# Side-chain mutations in a nanobody designed against toxin CcdB

The chosen site on toxin CcdB from Betaproteobacteria mixes two kinds of chemistry. Prolines and other nonpolar side chains lie close to arginines, a lysine and a glutamate, so a binder has to cover the oily surface while accommodating the charges around it. The effects described here were evaluated at the interfaces of computed structures, and neither structures nor outcomes were measured.

Target sequence: MQYDVFDNPSPRTRDTYPYVLDIQSDLLRSLPTRMVAPLAATSLAASQLPSRLCPVIPINGRKLTLVPFEAAPLDKRFLKKSIANAKNRADDIVAAMDAVISGI

Starting nanobody sequence: QVQLQESGGGLVQPGGSLRLSCAASGSFIGILDAGWYRQAPGKQREQVATIDILSRTDYADSVKGRFTISRDNAKNTVYLQMNSLKPEDTAVYYCNAYLLLGSGKEEESWGQGTQVTVSS

Folding the sequences together gives this model.
Amino acid sequence: MQYDVFDNPSPRTRDTYPYVLDIQSDLLRSLPTRMVAPLAATSLAASQLPSRLCPVIPINGRKLTLVPFEAAPLDKRFLKKSIANAKNRADDIVAAMDAVISGI
Amino acid sequence: QVQLQESGGGLVQPGGSLRLSCAASGSFIGILDAGWYRQAPGKQREQVATIDILSRTDYADSVKGRFTISRDNAKNTVYLQMNSLKPEDTAVYYCNAYLLLGSGKEEESWGQGTQVTVSS
């Protein structure tokens, strides 16, 4: 489902990027992949990038930084059970994706 | 069981190129992460390049701009393109991967290694 949050399936990068955020519309649910963007541990990303481009999103009490310019398609078979949903922050997420596209 | 098989090593002159391949075989859903490591005689094994499930890459400083890691998920194969080779790149190169098994468990595997020798 759009805005679902999953554990990062990558063992090597899980410490730096604990989760991935599904940003793909649910109208595209029949595709074998979901477009996901990483959620980073906030200590580094929050200090170096504009907050509109890389908003901080709380997930289960943990502050994480969205990195929208690293979004990529991910085969659904690697996505386990969703651990949260960030739909309450949809406006910030859409604005971040717009910033990637528009440069503002 | 999962096995990793390296190929593409050999003897090459300085400034030359080689392409290493690492093919994963066995019973698994797919490769999660992969990487190339190398060990020269008398030295510790070092990370050369890694690639994650989202195709994000990381390189050792000594190989940046010369080496490129890539993956072909349809072939369950990971590659290392090595350009502008130097004598310092002489080592045994090992493939490493984490694979997602049908059970949902992750399995780490290593290849047997392939020798790369850069000498005039």

Residues are numbered sequentially along each chain, without an antibody numbering scheme. Each mutant was made from, and compared with, the best design so far, called the baseline. Mutations always refer to the binder.

## Leu32 to Tyr

Changing Leu32 to Tyr in CDR1 greatly loosened the binder's predicted grip. Leucine had rested against target Pro9, Pro11 and Phe78, whereas the mutant could not be placed reliably. A larger ring with a polar tip may have suited this nonpolar patch poorly.

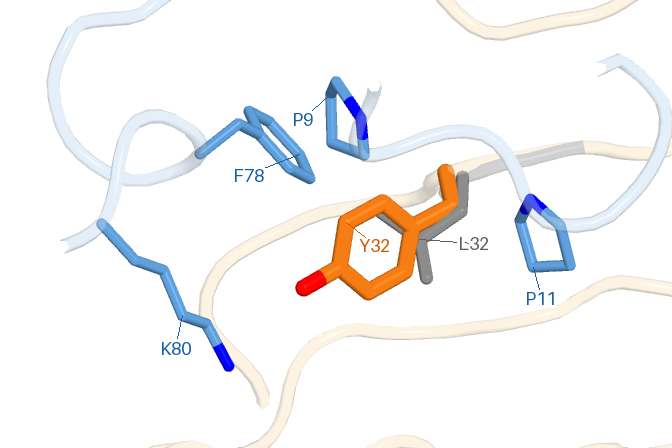
Leu32 to Tyr near target Pro9, Pro11 and Phe78, with the old side chain gray, the new one orange and target residues blue. Throughout, dashed lines are the polar contacts of just the one model drawn; the text follows the consensus of the predictions, so the two can differ.

## Ile53 to Val and Arg56 to Lys

On this prediction, Ile53 to Val with Arg56 to Lys, both in CDR2, would make binding stronger. Valine kept isoleucine's contacts with target Pro9, Ser10, Leu74 and Phe78. Lysine preserved the salt bridge to target Glu70 but gave up Pro38. Elsewhere, binder Ile29 reached target Phe78, and binder Asn96 lost its hydrogen bond to target Arg12. Neither mutation could be credited alone, and both entered the baseline.

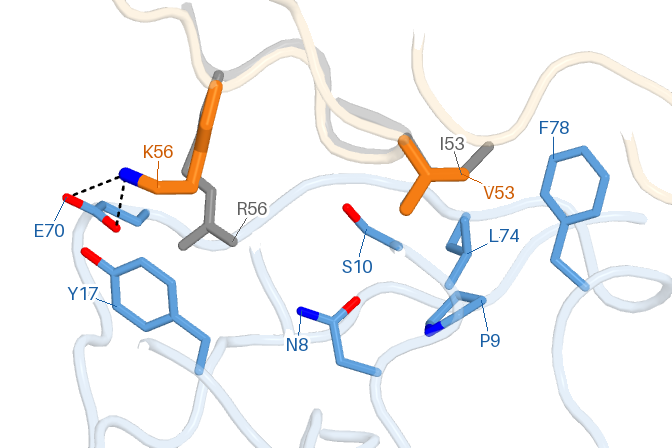
Ile53 to Val and Arg56 to Lys near target Pro9, Tyr17, Glu70, Leu74 and Phe78.

## Gly30 to Arg

In the Gly30 to Arg mutant, modelled recognition of the target was poorer. This CDR1 glycine had only grazed target Phe78. Arginine leaned against Phe78 and Arg77, bringing like charges together, while binder Ile29 lost contact with both. Repulsion and crowding of the loop were plausible causes.

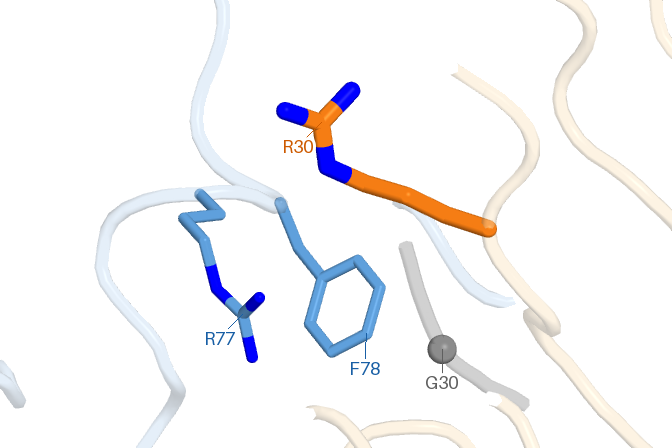
Gly30 to Arg near target Arg77 and Phe78.

## Leu100 to Asp

Replacing Leu100 with Asp in CDR3 tightened the computed grip. Aspartate retained leucine's contact with target Phe78 and added a salt bridge to target Lys80, the likely source of the gain. Binder Ile29 also formed a backbone hydrogen bond to target Arg77, although binder Asp52 parted from target Thr13. Asp100 joined the baseline.

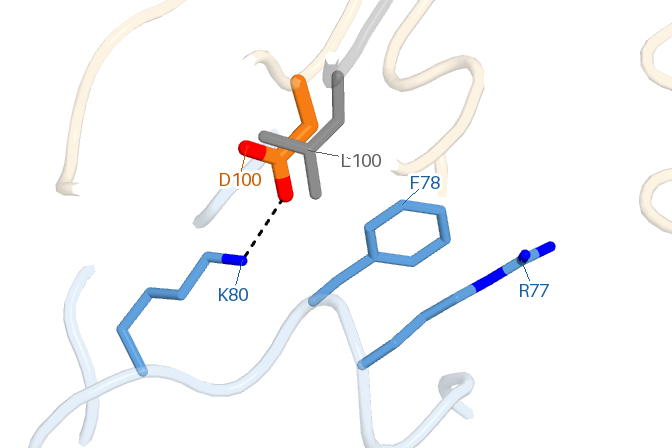
Leu100 to Asp near target Arg77, Phe78 and Lys80.

## Gly30 to Ala and Leu54 to Phe

Gly30 to Ala with Leu54 to Phe was predicted to make binding about the same. In CDR2, leucine had touched target Ala72 and Leu74, and phenylalanine also reached Asn8, Val20 and Val36. Ala30 settled against target Phe78, but binder Ile29, Leu32 and Asp100 lost packing with target Arg77, Pro9 and Phe78, respectively. Gains and losses may have cancelled, and the baseline stood.

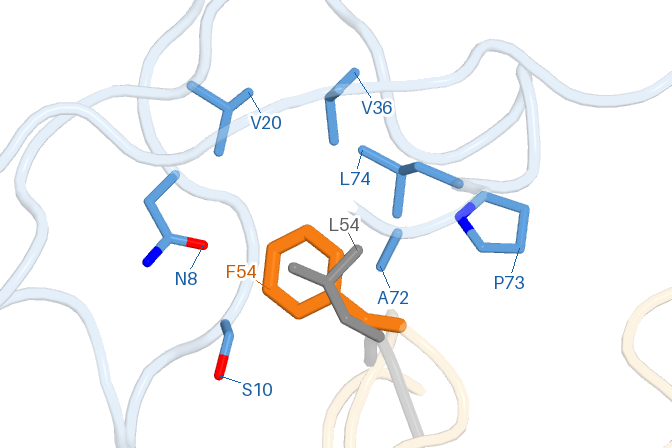
Leu54 to Phe near target Asn8, Val20, Val36, Ala72 and Leu74.

## Leu54 to Phe

With Leu54 to Phe alone, predicted recognition was better. The ring extended beyond target Ala72 and Leu74 to Asn8, Pro9, Val20 and Val36, apparently filling a largely nonpolar recess that leucine had left partly empty. The comparison suggested that Ala30 had offset this benefit in the previous mutant. Phe54 was carried forward.

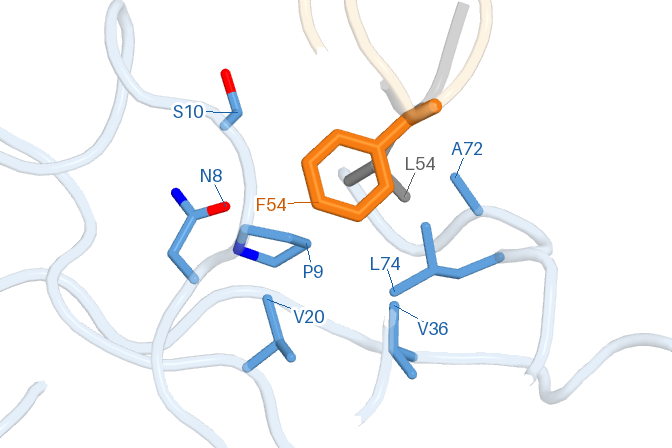
Leu54 to Phe near target Asn8, Pro9, Val20, Val36, Ala72 and Leu74.

## Asp58 to Asn and Gly102 to Arg

Asp58 to Asn in CDR2, together with Gly102 to Arg in CDR3, kept the modelled grip much as it was. Neither position engaged the target consistently before or after, which probably explained why the added net positive charge mattered little. Neither mutation was retained.

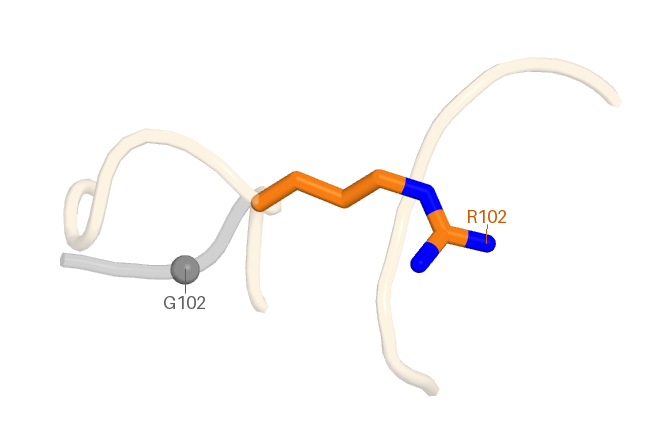
Gly102 to Arg, with no target residue close enough to be drawn.

## Ile29 to Glu and Leu32 to Tyr

According to the prediction, Ile29 to Glu with Leu32 to Tyr would make binding far weaker. Glu29 formed a salt bridge to target Lys80 but surrendered isoleucine's packing and backbone hydrogen bond with target Arg77. Tyr32 touched the same residues as leucine, while binder Asp100 drew away from target Phe78. Tyr32 had been costly alone in an earlier background, so the effect of Glu29 remained uncertain.

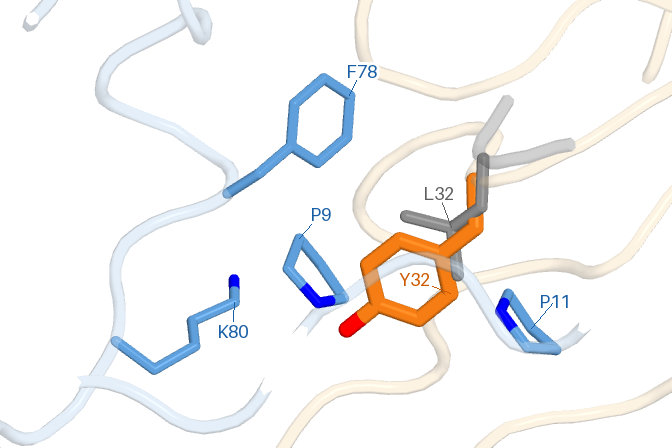
Leu32 to Tyr near target Pro9, Pro11, Phe78 and Lys80.

## Ser55 to Gly

In the Ser55 to Gly mutant, computed recognition was essentially intact. Although it lay between interface residues in CDR2, neither serine nor glycine made lasting contact with the target, so the hydroxyl seemed dispensable. The baseline kept serine.

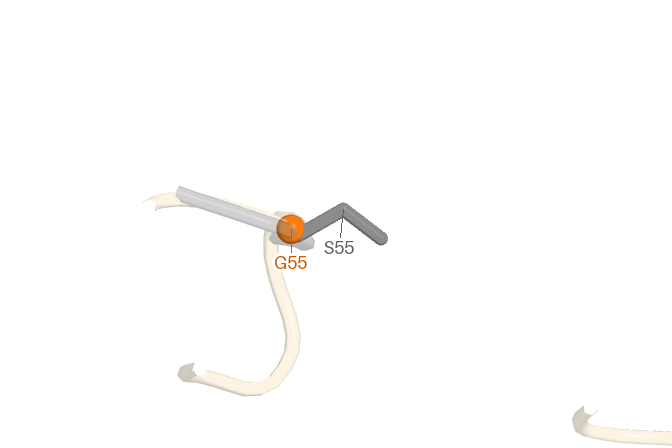
Ser55 to Gly, with no target residue close enough to be drawn.

## Gly30 to Ala and Val53 to Tyr

Combining Gly30 to Ala with Val53 to Tyr sharply loosened the predicted grip, and no dependable binding arrangement emerged. Gly30 had brushed target Arg77 and Phe78, while Val53 had nestled among Pro9, Ser10, Leu74 and Phe78. Since an earlier Ala30 mutant had still docked, crowding by tyrosine was the likelier cause, though it was not tested alone.

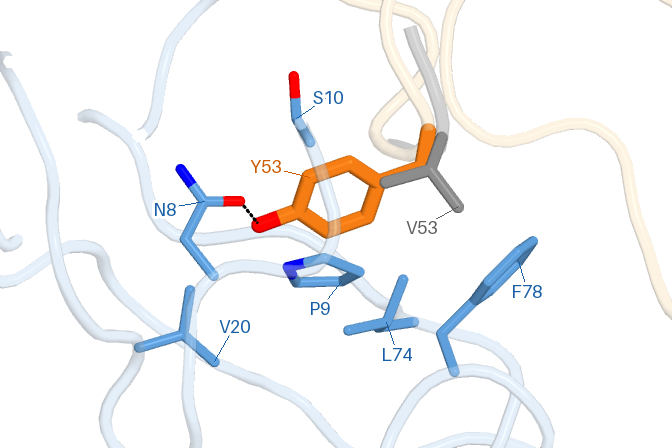
Val53 to Tyr near target Pro9, Ser10, Leu74 and Phe78.

## Gly102 to Arg

On this prediction, Gly102 to Arg alone would make no real difference to binding. As in the double mutant, arginine found no stable partner on the target, just as glycine had found none. The baseline was unchanged.

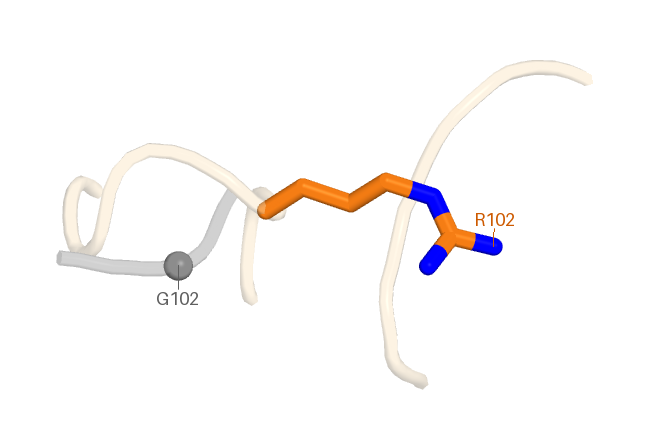
Gly102 to Arg, with no target residue near enough to appear.

## Leu32 to Phe

For Leu32 to Phe, modelled recognition was much poorer. The ring kept target Pro9 and Phe78 but missed Pro11, and binder Asp100 lost its contact with Phe78. Because phenylalanine lacks a hydroxyl, the result suggested that aromatic size or shape had also contributed to tyrosine's penalty.

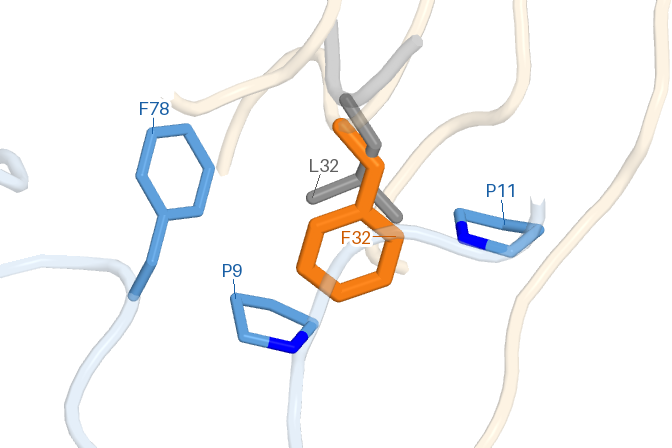
Leu32 to Phe near target Pro9, Pro11 and Phe78.

## Leu32 to Arg

Substituting Arg for Leu32 loosened the computed grip severely. Arginine still touched target Phe78 but lost both prolines, and its positive charge lay near target Arg14 and Lys80. Electrostatic repulsion probably compounded the loss of nonpolar packing.

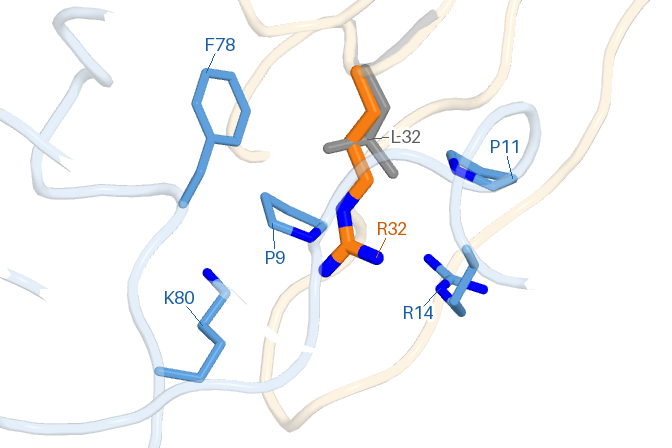
Leu32 to Arg near target Pro9, Pro11, Arg14, Phe78 and Lys80.

## Val53 to Ser

Val53 to Ser was expected to make binding weaker. Serine kept target Ser10 but no longer reached Pro9, Leu74 or Phe78, and binder Phe54 also lost Pro9. The small, polar side chain seemed to leave a hydrophobic space unfilled.

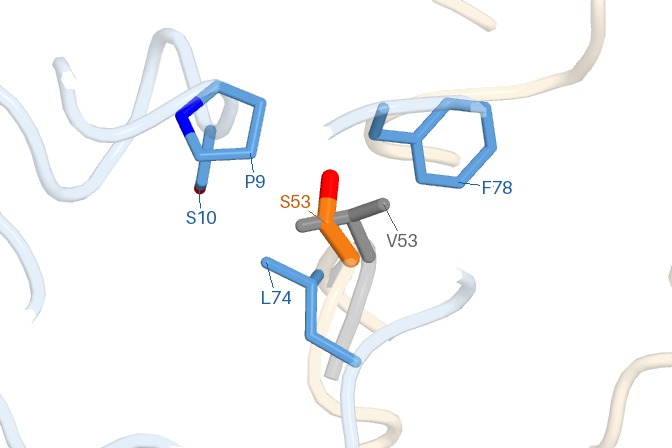
Val53 to Ser near target Pro9, Ser10, Leu74 and Phe78.

## Ile29 to Trp and Val53 to Trp

With Ile29 to Trp and Val53 to Trp, predicted recognition was far poorer. The complex could not be modelled with confidence, so the fate of the contacts around target Arg77, Leu74 and Phe78 was unknown. Overfilling at position 53 would agree with the tyrosine result, but either tryptophan could have been responsible.

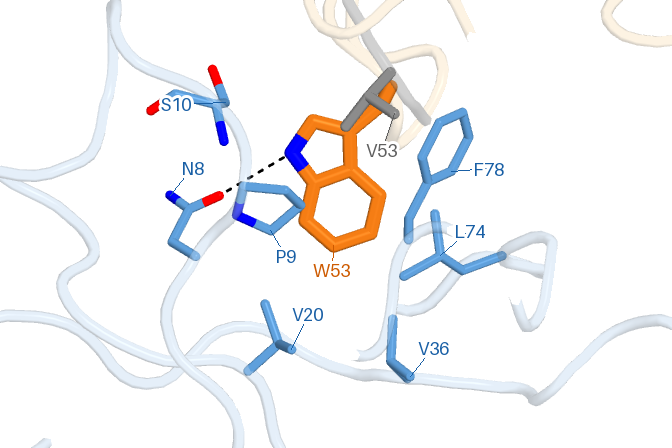
Val53 to Trp near target Pro9, Ser10, Leu74 and Phe78.

## Leu32 to Asp

Exchanging Leu32 for Asp greatly loosened the modelled grip and left the binder without a reliable placement. Despite the basic target residues nearby, a short carboxylate was presumably a poor substitute for leucine against Pro9, Pro11 and Phe78, where it would have to shed water.

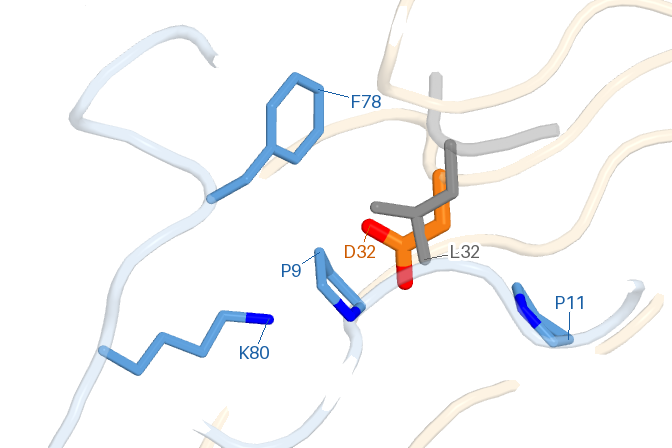
Leu32 to Asp near target Pro9, Pro11, Phe78 and Lys80.

## Ile31 to Met and Phe54 to Met

By this prediction, Ile31 to Met with Phe54 to Met would make binding weaker. Position 31, in CDR1, only skimmed target Phe78 with either residue. Met54 kept just target Ala72 from the recess that phenylalanine had filled, and binder Leu32 lost target Pro9. Removal of the ring was the more likely cause, although the mutations were not separated.

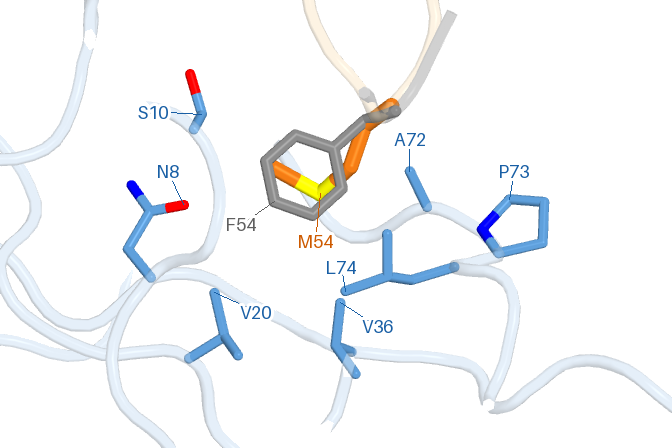
Phe54 to Met near target Asn8, Val20, Val36, Ala72 and Leu74.

## Asp100 to Tyr

In the Asp100 to Tyr mutant, computed recognition was poorer. Tyrosine maintained contact with target Phe78 but forfeited the salt bridge to Lys80, and binder Val53 lost target Pro9. With both leucine and tyrosine trailing aspartate, charge appeared more useful here than bulk.

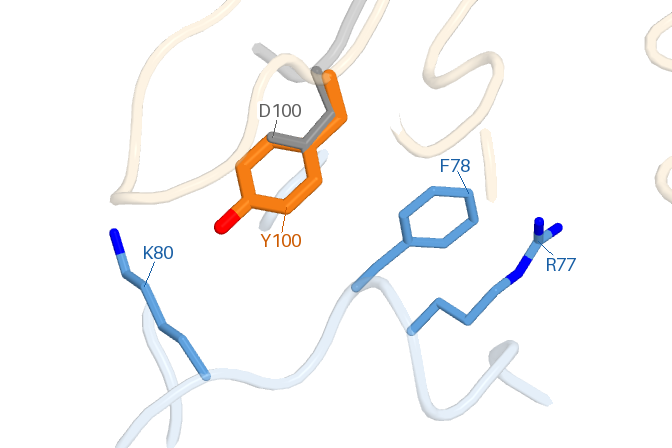
Asp100 to Tyr near target Arg77, Phe78 and Lys80.

## The resulting design and the target's preferences

The best design carried Ile53 to Val, Leu54 to Phe, Arg56 to Lys and Leu100 to Asp. It was predicted to bind far better than the starting nanobody, and its interface was modelled with confidence.

Final sequence: QVQLQESGGGLVQPGGSLRLSCAASGSFIGILDAGWYRQAPGKQREQVATIDVFSKTDYADSVKGRFTISRDNAKNTVYLQMNSLKPEDTAVYYCNAYLDLGSGKEEESWGQGTQVTVSS

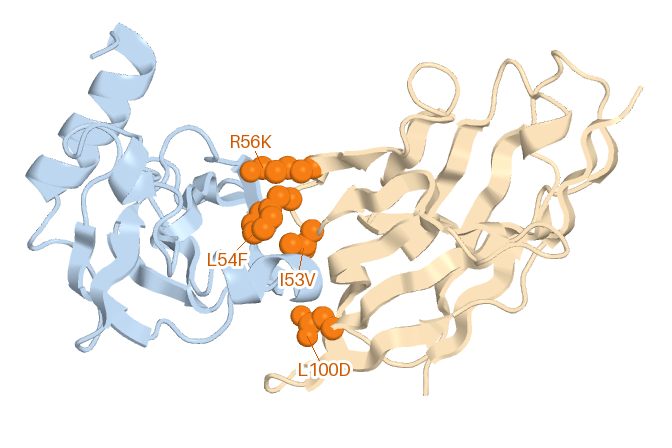
The whole final complex, with the target pale blue, the binder pale orange and side chains that differ from the start as orange spheres.

The predictions favored a nonpolar core with closely matched side chains: leucine at binder position 32 against target Pro9, Pro11 and Phe78, a compact branched residue such as valine at 53 beside target Leu74, and phenylalanine at 54 reaching target Val20 and Val36. Around this core they favored complementary charges, with binder Asp100 facing target Lys80 and binder Lys56 facing target Glu70.

Other contacts were present in both the starting and final models but were never mutated. Binder Asp33, Tyr37 and Asn96 hydrogen-bonded to target Arg12, binder Tyr98 lay against target Pro11 and Arg12, and binder Glu106 paired with target Arg14. Binder Ile29 held target Arg77 and was only changed alongside other mutations.

The changes tried at binder positions 55, 58 and 102 made little predicted difference. The predictions disfavored aromatic or charged residues at 32, serine and probably large rings at 53, loss of the ring at 54 or the acid at 100, and anything larger than glycine at 30, particularly a positive charge beside target Arg77.